# Fitting a minibinder to a Roadblock/LAMTOR2 domain

How does a small protein grip a largely nonpolar helix while also satisfying the charges and backbone groups of the loops beside it? That is the problem posed by this site on a Roadblock/LAMTOR2 domain-containing protein from Actinomycetes. All structures and binding outcomes here are computed predictions, not laboratory measurements.

Target sequence: MLVKHHAMNVAKTLRRDIPGIRRVMVARTDGLSFHDDAPDQDEGPAAVAAATVLAVGYQAVGAFTLGALQVTTVRGPDGCVVVYPIDARHLLTVVTDPNVNLVLLDRVAQRLAAELAKADEGTGGSLFP

Starting minibinder, 63 residues in three helices: MKTPKEEKKERIKELMIEWRRRMKELEIKHGGGSDDIFAALKNPAFASDVIALNLDILKRLAE

Folding the sequences together gives this model.
């Protein structure tokens, strides 16, 4: 079971280890939020947008025969939206400055997503027993 | 009396409820047996329906 304080710790680790992180969101694909750095912003549109980006990403890797989707990155002049699948129904969304180190982000985010996925396994999956 | 901000919050809440309902219907339409939505998204028919749904919701959220 994914828990809010574990999602919060993922966001703290990302911001600590990677300069240029603006916003971290951890959510279920149906919009249930576990963490959002900007809770006074509207989470609904962000949730739908992130889910849409991943859906397009899954089709794109299939169309180009690239294997399993690992991440979808959307870049504009003022930054990036980077979306990672966590597990069957959860995703990690990271909004960044334009100069973020995407290689470092990918390494850290993939590890944290794997840790969240382990925490969501079964009834005993909490990282904070 | 509702403020414009409160009316927007209510509209977003209603659209998110609709989004969740329509997603569940699509999952059922396409077999409904997978707990792994991302594995299901490899199916082009399901992905096309999901993308169309999400774009409709996003358009209405922007209004």
């Amino acid at each position: 079971m994914l828990v809010k304080h574990h999602a919060m710790n993922v966001a703290k680790t990302l911001r600590r280890d990677i300069p240029g992180i603006r916003r971290v969101m951890v959510a279920r694909t149906d919009g249930l939020s576990f963490h959002d750095d900007a809770p006074d912003q509207d989470e609904g549109p962000a949730a739908v947008a992130a889910a849409t980006v991943l859906a397009v990403g899954y089709q794109a890797v299939g169309a180009f025969t690239l294997g399993a989707l690992q991440v979808t990155t959307v870049r504009g002049p003022d930054g990036c939206v980077v979306v990672y699948p966590i597990d069957a129904r959860h995703l990690l969304t990271v909004v960044t400055d334009p100069n973020v180190n995407l290689v470092l982000l990918d390494r850290v985010a993939q590890r944290l997503a794997a840790e969240l996925a382990k925490a969501d396994e079964g009834t005993g999956g909490s990282l904070f027993p | 009396m509702k403020t414009p901000k409160e009316e927007k919050k209510e509209r977003i809440k209603e659209l998110m409820i609709e989004w969740r309902r329509r997603m569940k219907e699509l999952e059922i339409k396409h077999g409904g047996g997978s707990d792994d939505i991302f594995a299901a998204l490899k199916n082009p028919a399901f992905a096309s329906d999901v993308i169309a749904l999400n774009l409709d919701i996003l358009k209405r959220l922007a209004e």

Each design is made from, and compared with, the best so far, called the reference. Target residues are marked as such; all others belong to the binder.

## The target helix and its flanking loops

What follows from K8->R in helix 1, where lysine only grazes target D42? Computed binding is about the same, and the reference stays. Arginine keeps the positive charge but finds no steady partner.

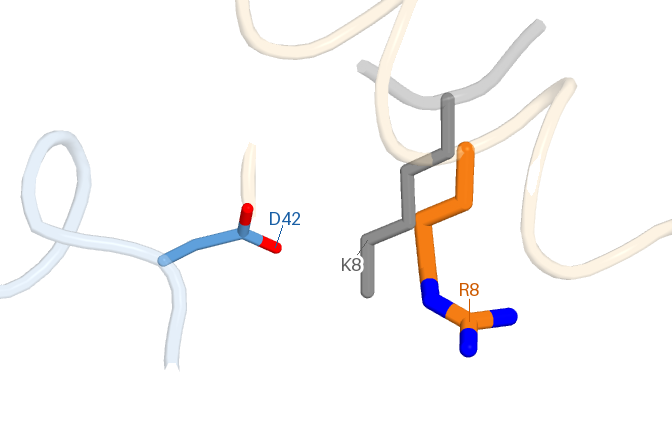
K8->R near target D42, with the old side chain gray, the new one orange and target residues blue. Throughout, dashed lines are the polar contacts of just the one model drawn; some don't hold up in repeat predictions, and the text doesn't count them.

F38 in helix 2 sits among target T29, L54, Y58, P85, D87, A88 and H90, while N54 in helix 3 touches target V48 and hydrogen-bonds to target T52. How do F38->M and N54->L fare together? The design scores below the reference. Its placement is uncertain, so the cost could lie in losing the ring, the polar amide or both.

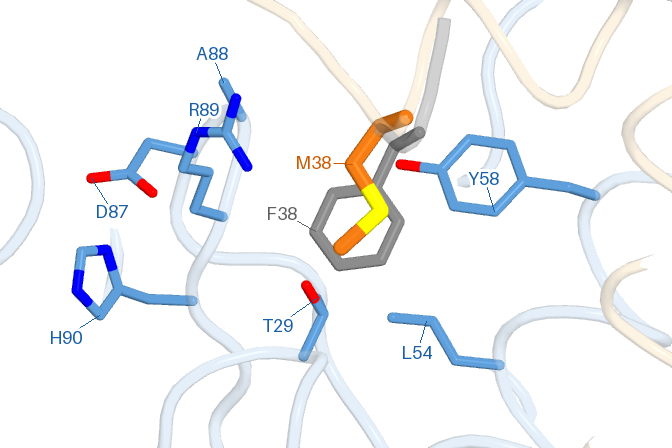
F38->M among target T29, L54, Y58 and H90.

What about N54->E alone, at that same contact with target V48 and T52? The prediction is roughly level, and N54 stays. Glutamate still hydrogen-bonds to target T52, adding a bond to its backbone and contact with target A51. Either polar side chain seems to serve.

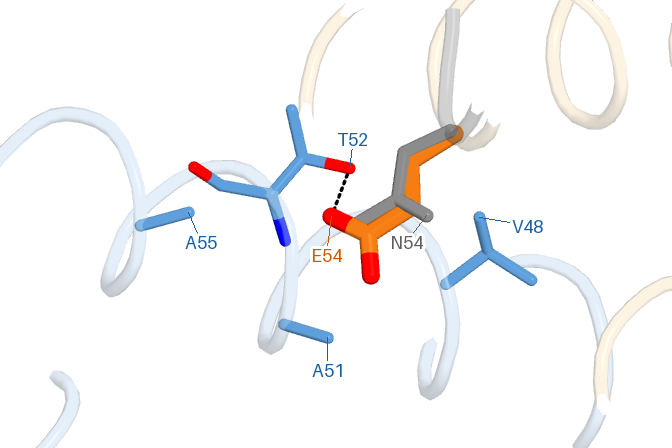
N54->E beside target V48, A51, T52 and A55.

Does D35->G matter, in a binder loop that only brushes target A88 and R89? Computed binding hardly moves, and D35 remains. Glycine makes equally faint contact, suggesting that this side chain contributes little.

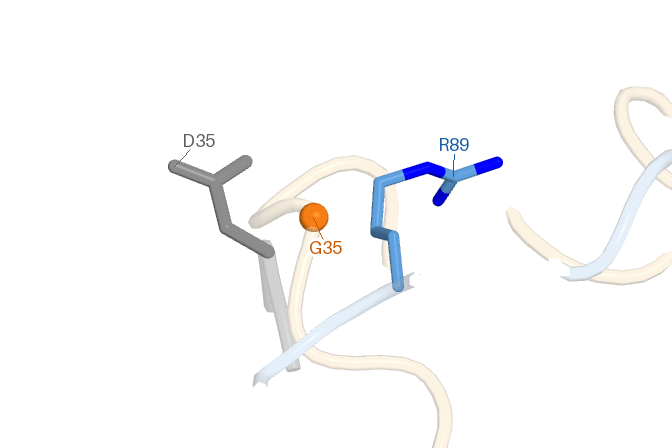
D35->G near target R89.

Next door, serine makes only slight contact with target R89. What does S34->I do? The modelled interaction gets stronger, and this design becomes the reference. I34 hydrogen-bonds through its backbone to target R89, as K42 now does to target Q59. The branched side chain may help indirectly, by restricting the loop's shape.

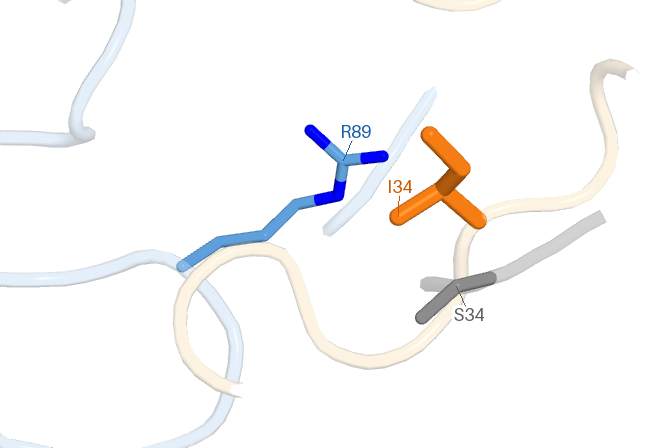
S34->I beside target R89.

How do N54->T and L58->M fare, where asparagine bonds to target T52 and leucine rests against target V48 and A49? The design comes out far behind in the prediction, with no reliable bound arrangement. Threonine's shorter reach or methionine's flexibility might be responsible, but their effects cannot be separated.

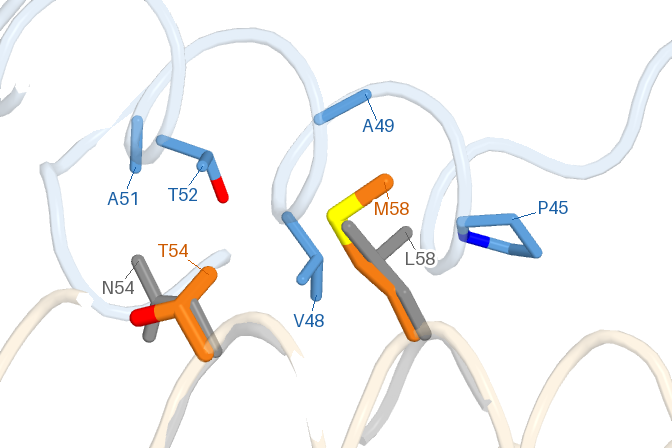
N54->T and L58->M along target P45, V48, A49, A51 and T52.

What happens with F38->H, where phenylalanine fills the pocket bounded by target T29, L54, Y58 and the P85 to H90 stretch? Computed binding goes up, and H38 joins the reference. Histidine keeps most of the packing and adds hydrogen bonds to target T29 and Y58 and the backbones of target D87 and A88. A polar ring probably suits a pocket lined with hydroxyls and backbone groups.

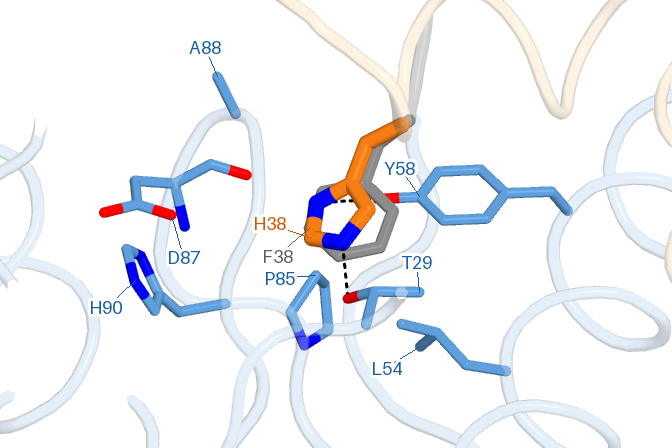
F38->H among target T29, Y58, P85, D87 and A88.

A47 in helix 3 lies against target Q59. What is the effect of A47->L? The design scores far below the reference. Leucine also reaches target A55 and Y58, while H38 loses touch with target T29. The extra bulk may shift the binder where alanine allows a close approach.

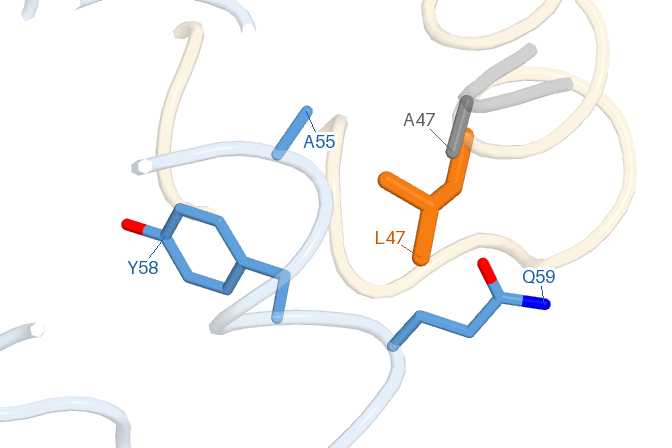
A47->L against target A55, Y58 and Q59.

What comes of W19->Q in helix 1, where tryptophan spans target D30, G31, A47, V48 and A51? The modelled interaction gets much weaker. Glutamine only skims target D30, G31 and V48, and probably cannot replace a broad ring that covers loop and helix at once.

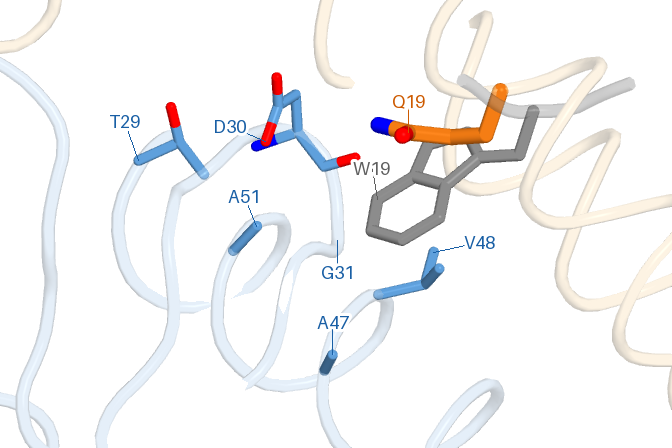
W19->Q near target D30, G31, A47, V48 and A51.

In the binder's loop, D36 leans on target A88. How does D36->W compare? Computed binding goes down sharply. Tryptophan scarcely meets target A88, and I37 loses its backbone hydrogen bond to that residue. Aspartate often stabilizes the start of a helix, so its role may be to position helix 2.

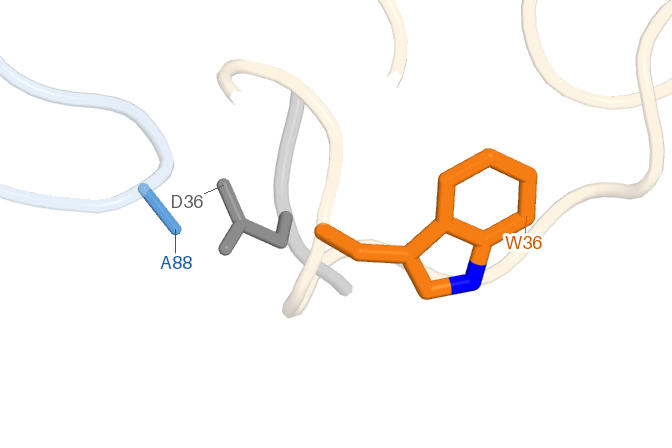
D36->W beside target A88.

What does I51->Y do in helix 3, where isoleucine covers target A55 and V56? The design falls far behind in the prediction. Tyrosine keeps target V56 but trades target A55 for T52, suggesting that the long ring fits this nonpolar patch less closely.

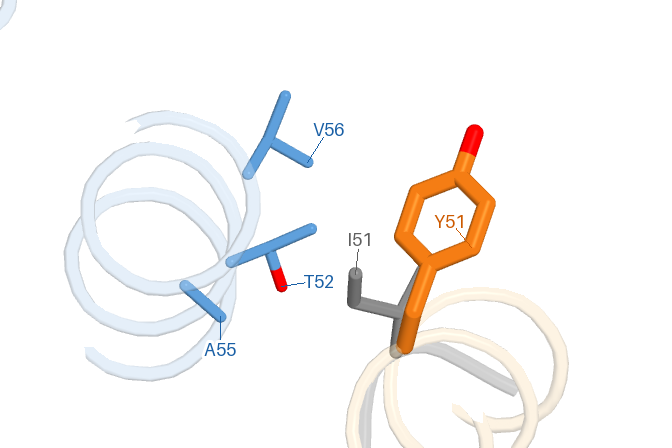
I51->Y against target T52, A55 and V56.

## The charged rim and the neighbouring pocket

D35 lightly touches target A88 and R89, while I37 contacts target R89 and pairs its backbone with that of target A88. What follows from D35->T with I37->P? The design scores below the reference. T35 gains a backbone hydrogen bond to target R89, but the backbone pairing disappears, as does E27's salt bridge to target R89. Proline's lack of an amide hydrogen may matter, though neither mutation is isolated here.

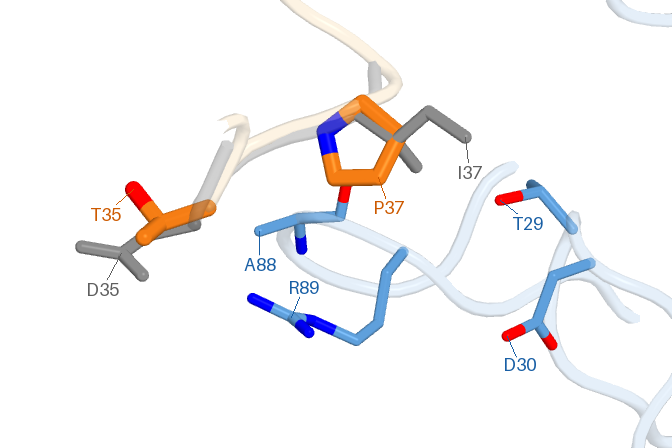
D35->T and I37->P near target T29, D30, A88 and R89.

How does K8->R fare with M23->L, where lysine has no stable contact and methionine touches target D30? The design comes out ahead in the prediction, and both mutations enter the reference. R8 forms a salt bridge with target D42, and L23 and R20 both lie against target D30. H38 exchanges its hydrogen bond to target T29 for one to the backbone of target H90. Since K8->R alone made little difference earlier, leucine may help seat helix 1, but M23->L is not tested alone.

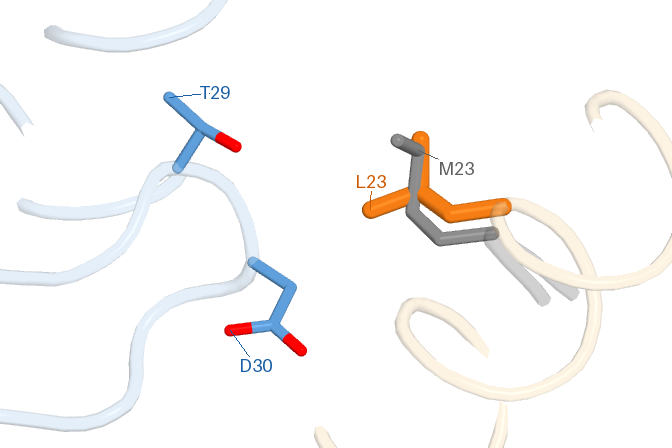
M23->L beside target T29 and D30.

H38 now bonds to target Y58 and H90, and I51 covers target A55 and V56. What about H38->M with I51->W? Computed binding drops steeply, and the binder cannot be placed with confidence. Lost hydrogen bonds in the pocket and excess bulk against the helix are both plausible causes.

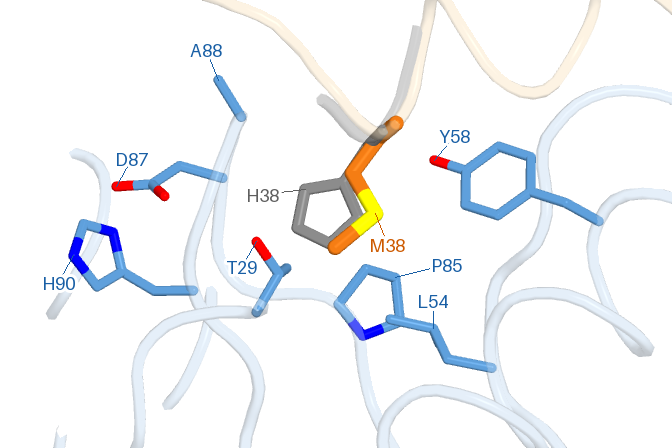
H38->M among target T29, Y58, P85, A88 and H90.

What does M16->E do in helix 1, where methionine lies over target G44 and V48? The modelled interaction gets far weaker. Glutamate instead meets target G31 and L32, hydrogen-bonding to the latter's backbone, and helix 3 loses contacts with target V48 and A49. A charge probably suits the original nonpolar spot poorly.

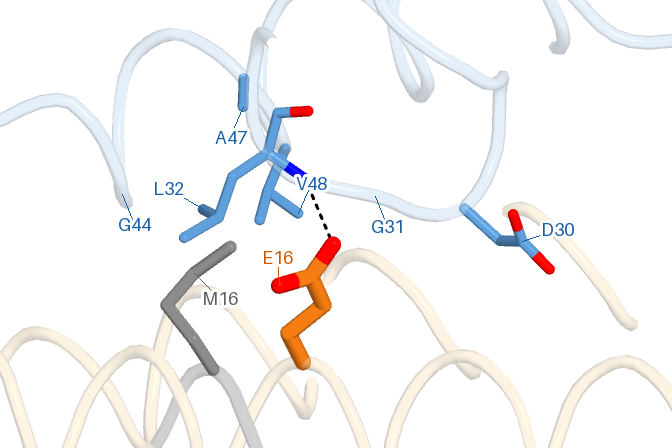
M16->E near target G31, L32, G44 and V48.

R20 hydrogen-bonds to the backbone of target D30, and H38 to target Y58 and H90. How does R20->S with H38->W compare? It scores far below the reference. Serine hardly reaches target D30. Tryptophan packs widely in the pocket and bonds to the backbone of target D87, but lacks histidine's bonds to target Y58 and H90. Either change could explain the result.

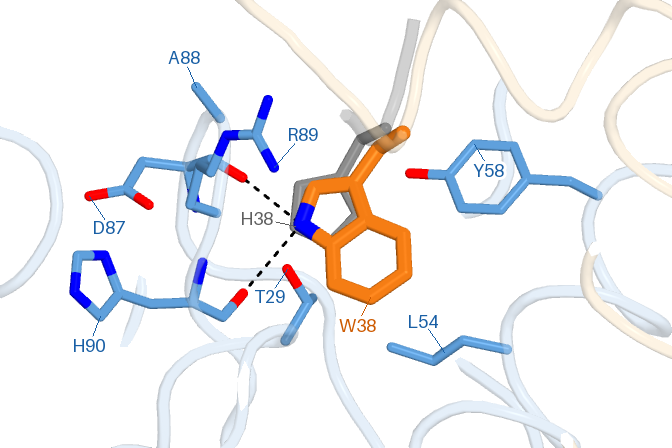
H38->W among target T29, L54, Y58, D87 and H90.

What happens with E27->Y, where glutamate forms a salt bridge with target R89? The design comes out far behind in the prediction. Tyrosine contacts target L127 and F128, and both I34 and I37 lose their hold on target R89. D35 takes over the salt bridge, apparently without compensating, so E27 may help organize this edge.

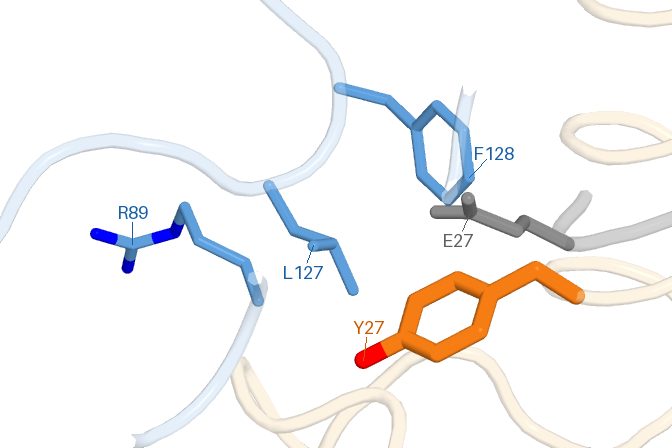
E27->Y with target R89, L127 and F128.

What does I37->P do alone, where isoleucine touches target T29 and R89 and bonds to the backbone of target A88? Computed binding goes down. Proline keeps the packing but cannot donate that hydrogen bond. Although H38 now bonds to target A88, E27 again loses its salt bridge, suggesting a disturbed local geometry.

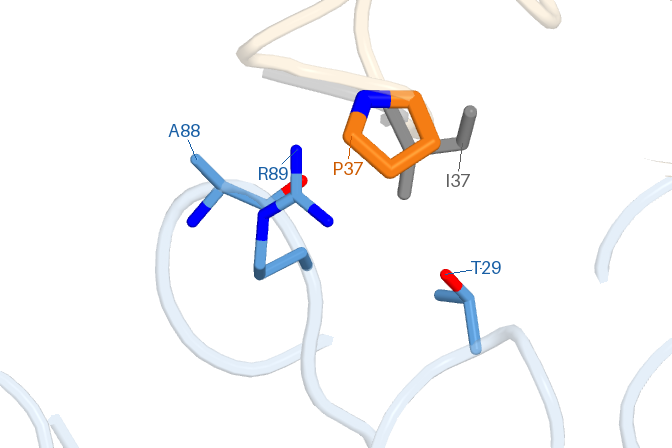
I37->P beside target T29, A88 and R89.

## The whole interface

The best design carries K8->R, M23->L, S34->I and F38->H, and its predicted binding is far above that of the start.

Its sequence: MKTPKEERKERIKELMIEWRRRLKELEIKHGGGIDDIHAALKNPAFASDVIALNLDILKRLAE

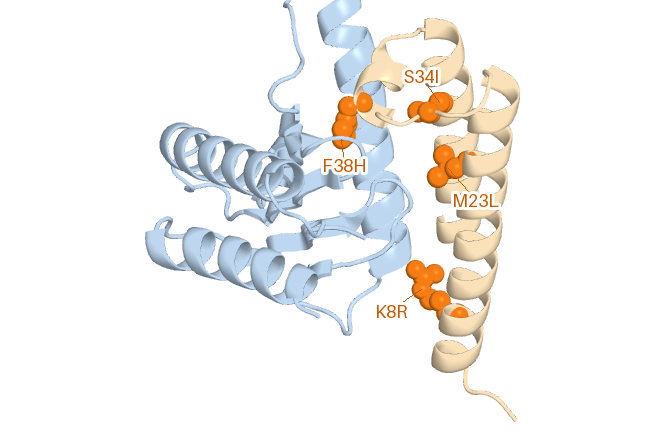
The final complex, with the target pale blue, the binder pale orange and side chains that differ from the start as orange spheres.

Along the target helix, the predictions favor a broad aromatic at binder position 19, a nonpolar chain at 16, a small residue at 47 and a compact aliphatic at 51. Position 54 accepts asparagine or glutamate, both bonding to target T52, while I57, L58 and L61 continue the nonpolar contact.

At the target loops, they favor histidine at 38, glutamate at 27 facing target R89, and I34, D36 and I37 supporting backbone hydrogen bonds. R8 and L23 are favored as a pair, with R20 bonding to target D30.

The predictions argue against large side chains at 36, 47 and 51, a negative charge at 16, a smaller polar residue at 19, tyrosine at 27 and proline at 37, even where these make new contacts.